Fitting a nanobody to the helical surface of a NIPSNAP protein

A helical surface rich in tyrosine and histidine poses a mixed chemical problem. Its rings offer flat faces for packing, but their polar edges need hydrogen-bond partners if they are buried. The site considered here, on a NIPSNAP domain-containing protein from Macrococcus, combined such rings with leucines and a few charged side chains. All structures and outcomes below were computed by structure prediction, and real binding may differ.

Target sequence: MIYRIREYDIHPNRFSDFNYLFYHYLLPNQQYYGAKLIGRFINEEKTKIIAIWEYKNINHYYAIEQKIVQTELHHKAEQFKKSIPPLYISTKQSFWNDTNMFL

Starting nanobody (VHH): EVQLVESGGGLVQPGGSLRLSCAASGRTSNLISMGWFRQAPGKGRELVASIVSINGFTYYPDSVEGRFTISRDNAKRMVYLQMNSLRAEDTAVYYCAALSLIGPGEVYDYWGQGTQVTVSS

Structure prediction before any mutation:
């Protein structure tokens, strides 16, 4: 298993709209195509969001992403994002191995 | 196909309460969320409450937060909107709507016919 960590720097007043996008569009699309959300977290000041996703391997991640960008739900999500102010200041992602892979 | 039928609209005085109901029928297993939109005369439709099927996440815009509450009864396939502390600006046609995973609609995919809510002093 590998883990994708997605980090966002946000202004606190964007959290509500980000939650709407996430739970109505992003999460259901990801789950339908086989991504598993391990957790989604925010700091006390509501300036950083971290989402952790589990995949079988890196090729599994690429296959899911390729399917998602072709969906109607993805297009609806993109239209929603264009109709509102930006949800985040910056974002980055990284990929991690479970330490159990080395046993 | 999903069919949505609203009920519970009517005339109420400012400060009063109403409860709207939405009965869902048909193939509801692919629904991501259900929600309530409203449309006042001369205005576009605006979302006033939504609830996500798998985890119960609810969303409200600032204009109704603290006054409106969405809830559901999965056994009866019902979604409710409790509206408290009603104001004249809440006067609108209220629509139940549903978002589907594989739906071709632009905003939400299935819509009821609407129920009128009128708040008058």
């Amino acid at each position: 298993m590998i883990y994708r960590i997605r980090e966002y720097d946000i202004h606190p007043n964007r959290f509500s709209d980000f939650n709407y996008l996430f739970y109505h569009y992003l999460l259901p699309n990801q789950q339908y195509y086989g991504a598993k959300l391990i957790g989604r977290f925010i700091n006390e000041e509501k300036t950083k969001i971290i989402a952790i996703w589990e995949y079988k391997n890196i090729n599994h991640y690429y296959a899911i992403e390729q399917k998602i960008v072709q969906t109607e739900l993805h297009h609806k999500a993109e239209q929603f994002k264009k109709s509102i102010p930006p949800l985040y200041i910056s974002t980055k992602q990284s990929f991690w191995n479970d330490t159990n892979m080395f046993l | 196909e999903v069919q949505l039928v609203e009920s519970g609209g009517g005339l109420v005085q400012p400060g009063g309460s109403l409860r709207l109901s939405c009965a869902a029928s048909g193939r509801t297993s692919n629904l991501i969320s259900m929600g309530w939109f409203r449309q006042a005369p001369g205005k576009g439709r605006e979302l006033v409450a939504s609830i996500v099927s798998i985890n119960g996440f609810t969303y409200y815009p600032d204009s109704v937060e603290g006054r409106f509450t969405i809830s559901r009864d999965n056994a009866k396939r019902m979604v409710y909107l409790q509206m408290n502390s009603l104001r004249a600006e809440d006067t609108a046609v209220y629509y139940c709507a549903a978002l589907s995973l594989i739906g071709p609609g632009e905003v939400y995919d299935y819509w009821g016919q609407g129920t009128q809510v009128t708040v008058s002093s």

Residues are numbered sequentially along each chain, without an antibody numbering scheme. In the starting model, the nanobody's CDR2 loop lay against target Y20, Y23 and H24, CDR1 touched H24, P28 and L73, and CDR3 reached Y25, Y32 and K76. Each step made one or more replacements in the nanobody and was compared with the reference, meaning the best design up to that point.

Step 1. S50→Y + V52→L + F57→L altered CDR2, where S50 hydrogen-bonded to target H24, V52 packed against Y23 and H24, and F57 covered both of these rings and N19. The variant underperformed by a wide margin in silico. No reliable pose emerged. Larger side chains at 50 and 52 may have crowded H24, although the three replacements could not be judged separately.

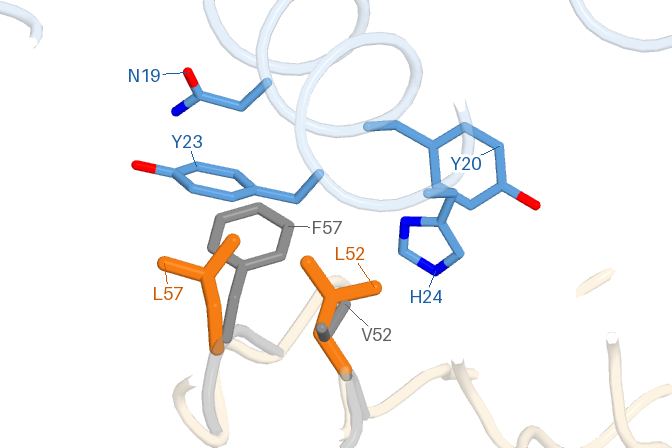
V52→L and F57→L laid onto the reference pose near target Y23 and H24, with old side chains in gray, new ones in orange and target residues in blue. Throughout, dashed lines are the polar contacts of just the one model drawn; the text follows the consensus of the predictions, so the two can differ.

Step 2. N55→T + G105→Y + D109→L involved CDR2 and CDR3. N55 only grazed target Y23, whereas the backbone of G105 hydrogen-bonded to target K76 and D109 formed a salt bridge with that lysine. The modelled interface deteriorated severely, and the nanobody could not be placed with confidence. Leucine cannot pair with a positive charge, and tyrosine lacks glycine's backbone freedom, so either change could have disturbed the hold on K76.

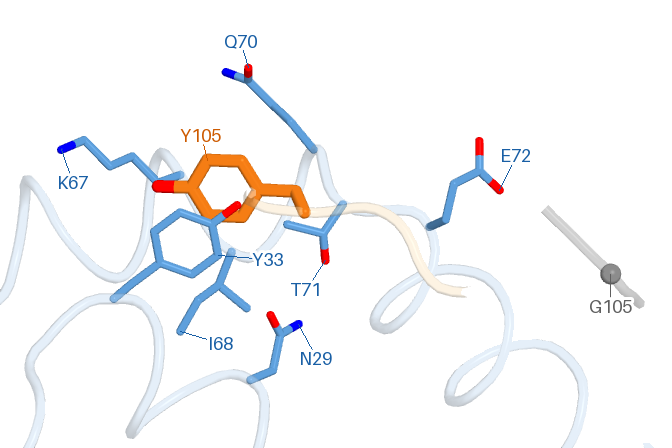
G105→Y superimposed on the reference pose, with target residues including N29, Y33 and E72.

Step 3. S50→N + P104→Q + E106→Q introduced amides at the CDR2 serine bonded to target H24 and at two CDR3 positions that scarcely reached K76. In silico, this combination greatly underperformed the reference. Its docking was uncertain. Asparagine can form hydrogen bonds, but its extra length may not have suited the space beside H24; the glutamines could also have been responsible.

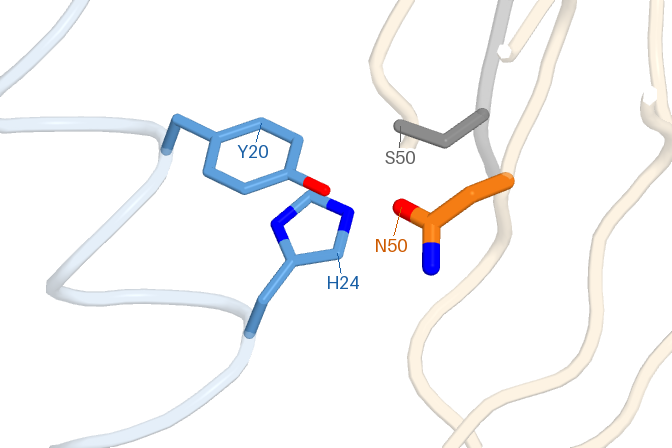
S50→N beside target Y20 and H24.

Step 4. I32→M + F57→Y + L99→N touched all three loops. I32 had packed against target H24, P28 and L73, F57 against N19, Y23 and H24, and L99 against H24, Y25 and L73. A large deterioration of the modelled interface followed. With no dependable pose to inspect, one possible explanation was that polar asparagine made a poor substitute for leucine among the rings and L73.

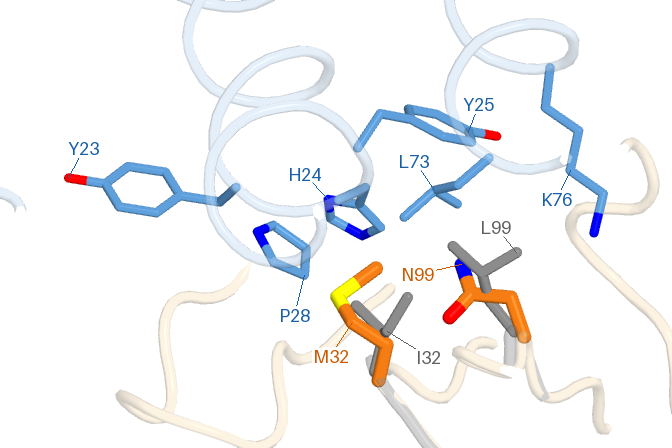
I32→M and L99→N overlaid on the reference pose near target H24, Y25, P28 and L73.

Step 5. P104→V replaced a CDR3 proline that made only marginal contact with target K76. The variant outperformed the starting design in silico and became the reference. V104 packed against target E72, and nanobody S50 gained packing against H24. Valine offers a branched nonpolar surface and releases the backbone from proline's ring, which may have let the loop settle more favorably.

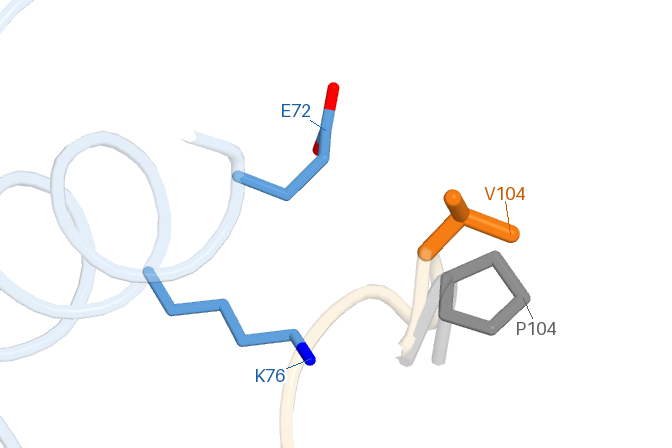
P104→V with target E72 and K76.

Step 6. G105→N changed the adjacent CDR3 glycine, which in the new reference only brushed target K76. The modelled interface deteriorated sharply. No convincing pose remained, and so faint a contact did not explain the loss. Since the tyrosine variant of step 2 had also fared badly, the loop may have needed glycine's small size or flexibility here.

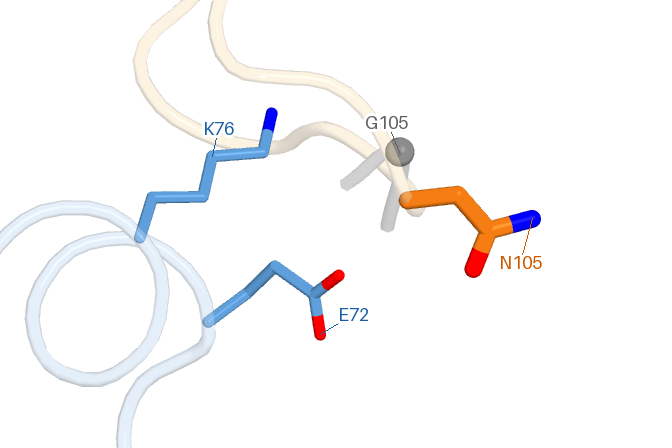
G105→N near target E72 and K76.

Step 7. V52→A + F57→T + E106→K shortened two CDR2 side chains and reversed a CDR3 charge. V52 and F57 had rested on target Y23 and H24, F57 also on N19, while E106 lay at the fringe of K76. The modelled interface improved, and all three replacements passed into the reference. A52 still packed against Y23 and H24, T57 packed against Y23 with a backbone hydrogen bond to H24, and K106 had no stable target contact. Nanobody S33 now packed against H24 and hydrogen-bonded to it, while I32, S50 and L99 lost their packing on that ring. Nanobody I54 gained contact with target L27. Smaller side chains may have let H24 settle among polar partners, but no single replacement could be credited.

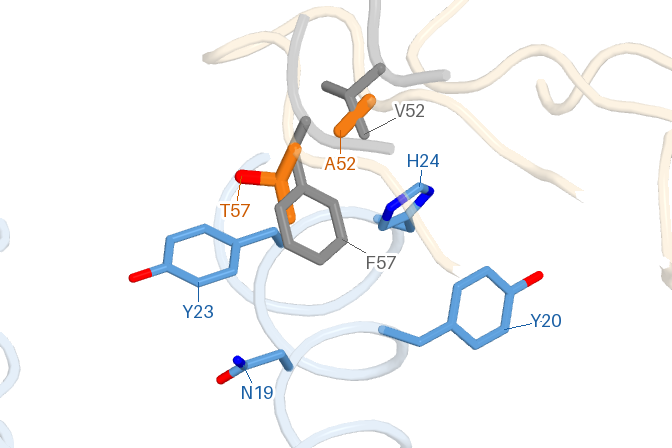
F57→T and V52→A with target N19, Y20, Y23 and H24.

Step 8. N55→S + Y59→Q + L101→M altered residues spread across the interface. In CDR2, N55 packed against target Y23, and Y59 lay over S16, D17 and Y20 while hydrogen-bonding to D17. In CDR3, L101 met target Y32. The result underperformed heavily in silico and gave no trustworthy pose. Glutamine retains hydrogen-bonding ability but lacks tyrosine's broad ring, a plausible contribution to the loss.

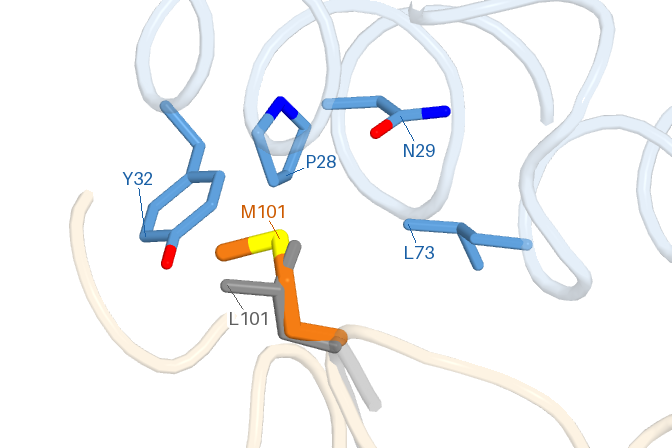
L101→M laid onto the reference pose near target P28, N29, Y32 and L73.

Step 9. I102→T put a polar side chain at a CDR3 position with no persistent target contact. The modelled interface was essentially unchanged, and the reference kept isoleucine. Threonine did not engage the target either, which suggested that polarity mattered little at this position.

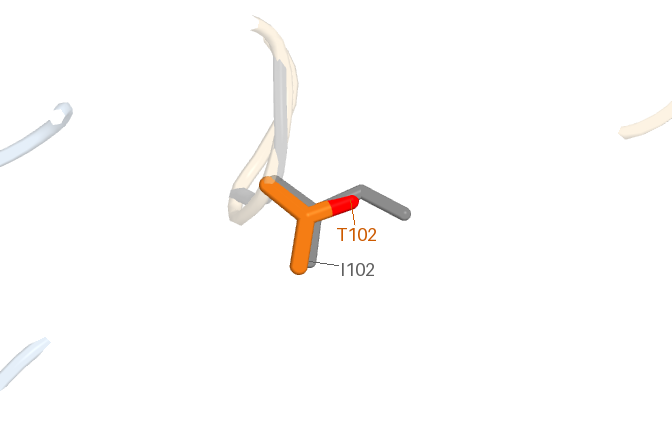
I102→T, with no target residue close enough to be drawn.

Step 10. G103→F added a large ring to the CDR3 glycine whose backbone hydrogen-bonded to target K76. This single replacement greatly underperformed in silico. The model no longer settled on a pose. Although the bond came from the backbone, phenylalanine may have obstructed the approach to K76 or disfavored the loop shape that presented it.

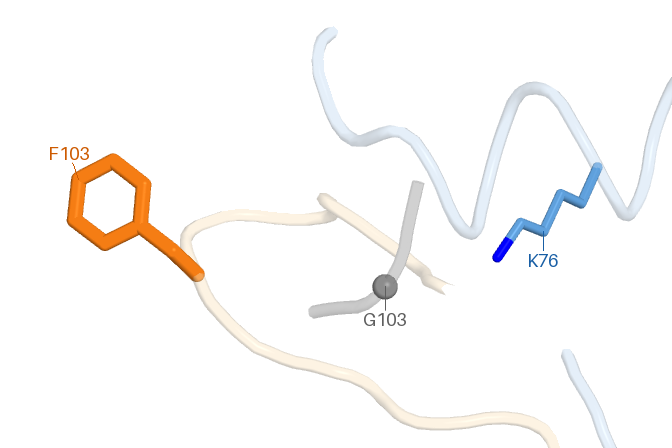
G103→F superimposed on the reference pose beside target K76.

Step 11. T57→I + L99→F + Y108→K changed one CDR2 and two CDR3 residues. T57 had engaged target Y23 and H24, L99 packed against Y25 and L73, and Y108 hydrogen-bonded to Y20. The modelled interface deteriorated drastically, leaving the binding geometry unresolved. Phenylalanine might have been too bulky at 99, and lysine might have failed to replace the bond to Y20, but this step could not separate the causes.

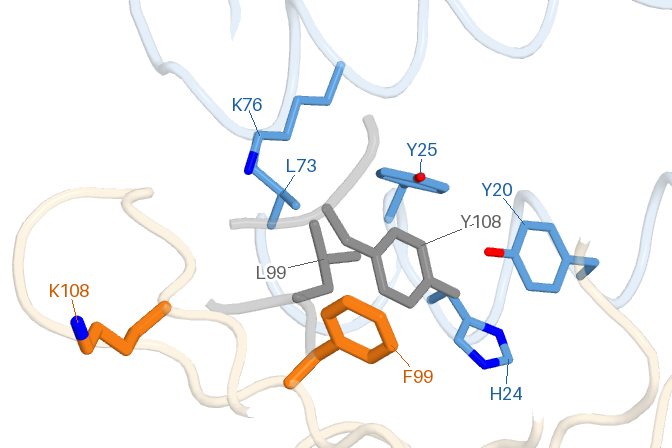
L99→F and Y108→K with target Y20, H24, Y25, L73 and K76.

Step 12. A52→I + L99→R + L101→I replaced the CDR2 alanine against target Y23 and H24, and the CDR3 leucines against Y25 and L73 (L99) and Y32 (L101). In silico the variant fell far short of the reference. It had no reliable pose. Isoleucine restored bulk beside H24, and arginine brought a charge into a largely nonpolar contact; either could have been costly.

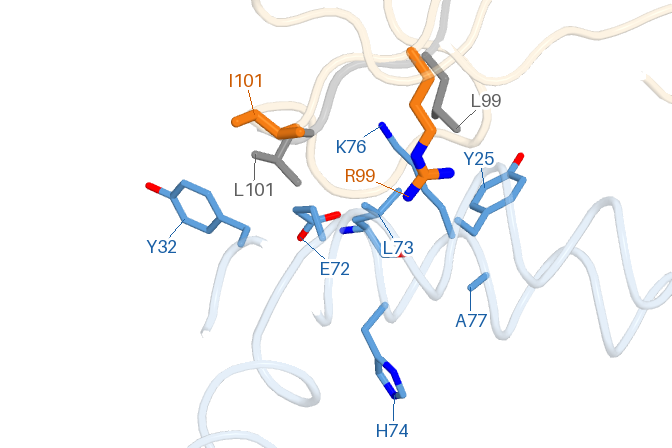
L99→R and L101→I overlaid on the reference pose near target Y25, Y32, L73 and K76.

Step 13. Y108→K, taken alone, removed the CDR3 tyrosine that hydrogen-bonded to target Y20. The modelled interface again deteriorated severely. Confidence in the pose was lost, so this replacement could by itself have accounted for step 11. A flexible, charged chain probably could not hold a hydrogen-bonding group in place as the rigid ring had, and repulsion from target K76 may have contributed.

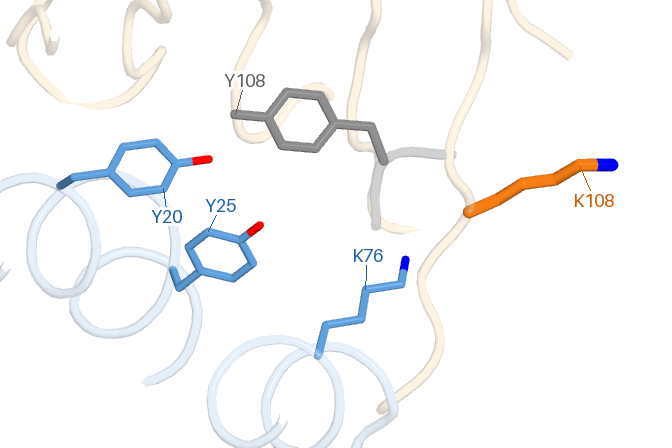
Y108→K laid onto the reference pose with target Y20, Y25 and K76.

Step 14. T57→I + L101→I + Y108→R revisited the residues contacting target Y23 and H24 (T57), Y32 (L101) and Y20 (Y108). The variant strongly underperformed in silico. This time a pose was available: I57 still packed against Y23 but lacked the bond to H24, I101 kept Y32, and R108 had no lasting contact. The CDR3 backbone made new hydrogen bonds, from G105 to target Y33 and E72 and from V107 to E72. Meanwhile, nanobody S33 lost its packing on H24, I54 on Q31 and L99 on Y25. The loop had apparently shifted, and its new bonds did not make up for the losses.

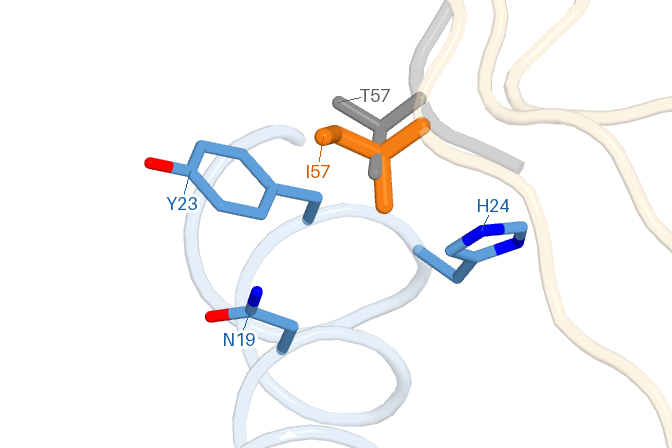
T57→I beside target N19, Y23 and H24.

Step 15. I32→M exchanged a branched CDR1 side chain, packed against target P28 and L73, for a longer, unbranched one. The modelled interface deteriorated, though less than in the preceding step. M32 retained P28 but lost L73. Both side chains are nonpolar, so isoleucine's advantage probably lay in a shape that reached both partners.

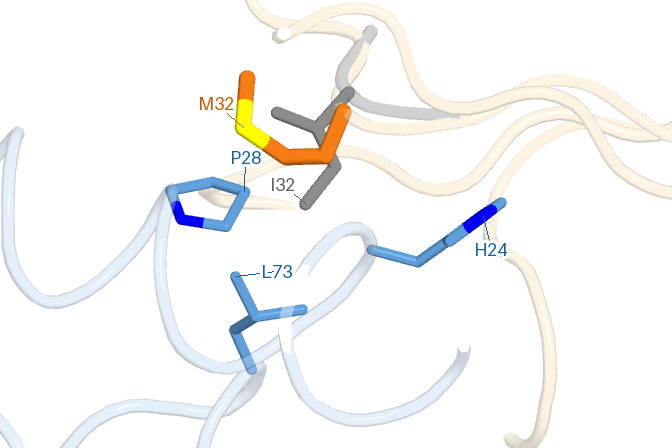
I32→M with target H24, P28 and L73.

Step 16. L99→P + S100→E + L101→A rewrote a stretch of CDR3. L99 packed against target Y25 and L73, S100 lightly touched L73 and K76, and L101 packed against Y32. The design underperformed by a large margin in silico and could not be docked convincingly. Removing both leucines reduced the nonpolar surface, and proline may also have distorted the loop.

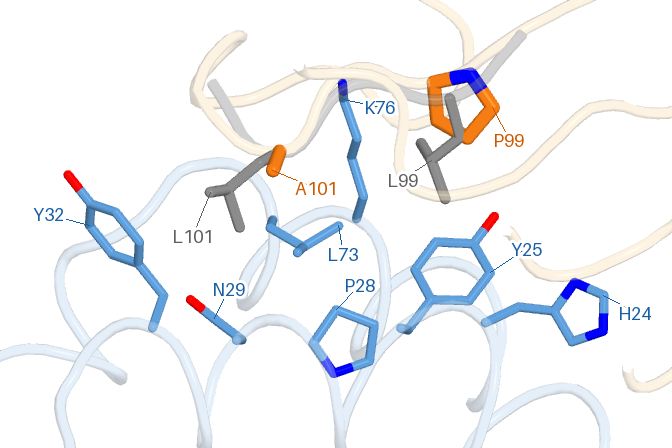
L101→A and L99→P superimposed on the reference pose near target Y25, P28, Y32 and L73.

Step 17. A52→Q + Y59→H + L101→Y changed the residues facing target Y23 and H24 (A52), S16, D17 and Y20 (Y59), and Y32 (L101). A steep deterioration of the modelled interface resulted, with no credible pose. Histidine may have been too short to reach D17, while glutamine and tyrosine may have overfilled their sites.

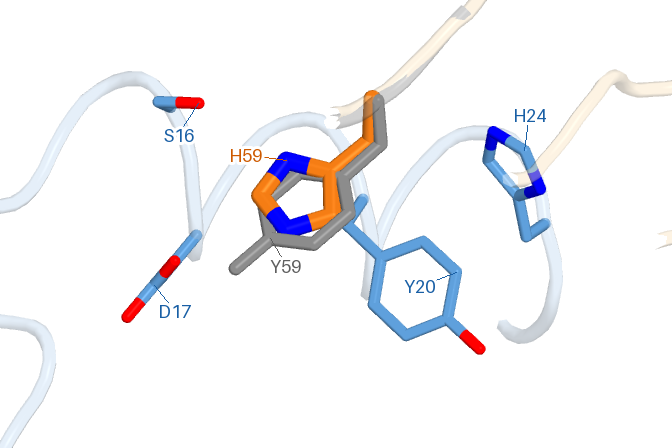
Y59→H overlaid on the reference pose with target S16, D17, Y20 and H24.

The best design was therefore the reference from step 7, carrying V52→A + F57→T + P104→V + E106→K. It far outperformed the starting nanobody in silico, and its interface was predicted with confidence.

Final nanobody: EVQLVESGGGLVQPGGSLRLSCAASGRTSNLISMGWFRQAPGKGRELVASIASINGTTYYPDSVEGRFTISRDNAKRMVYLQMNSLRAEDTAVYYCAALSLIGVGKVYDYWGQGTQVTVSS

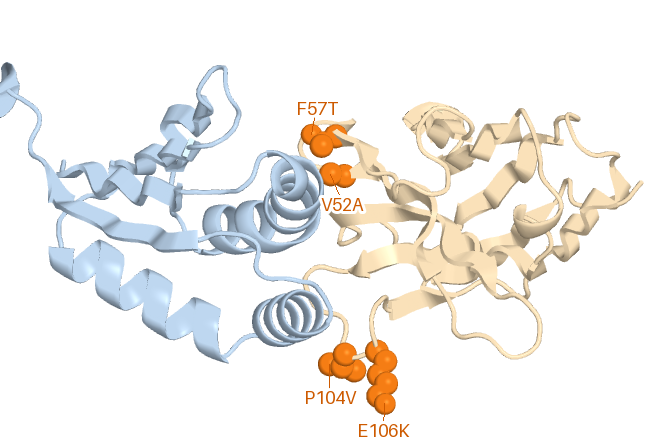
The final complex, with the target in pale blue, the nanobody in pale orange and side chains that differ from the start as orange spheres.

For this target, the predictions favored small side chains around target H24: serines at nanobody positions 33 and 50 as hydrogen-bond partners, with alanine at 52 and threonine at 57 also packing against Y23. The last two were introduced together with K106, so their individual value remained uncertain. Target D17 and Y20 were served by nanobody Y59 and Y108, with framework L47 adding packing on Y20. Branched nonpolar residues covered the neighboring surface: nanobody I32 against P28 and L73, I54 against L27 and Q31, L99 against Y25 and L73, and L101 against Y32. Target K76 was held by nanobody D109 and the backbone of G103, in a loop that did better with valine than proline at 104 and tolerated threonine at 102.

The clearest things to avoid, each predicted from a single replacement, were phenylalanine at 103, asparagine at 105, lysine at 108 and methionine at 32. Combined replacements also argued, less directly, against adding bulk at 50 or 52 and against giving up Y59, L99 or D109.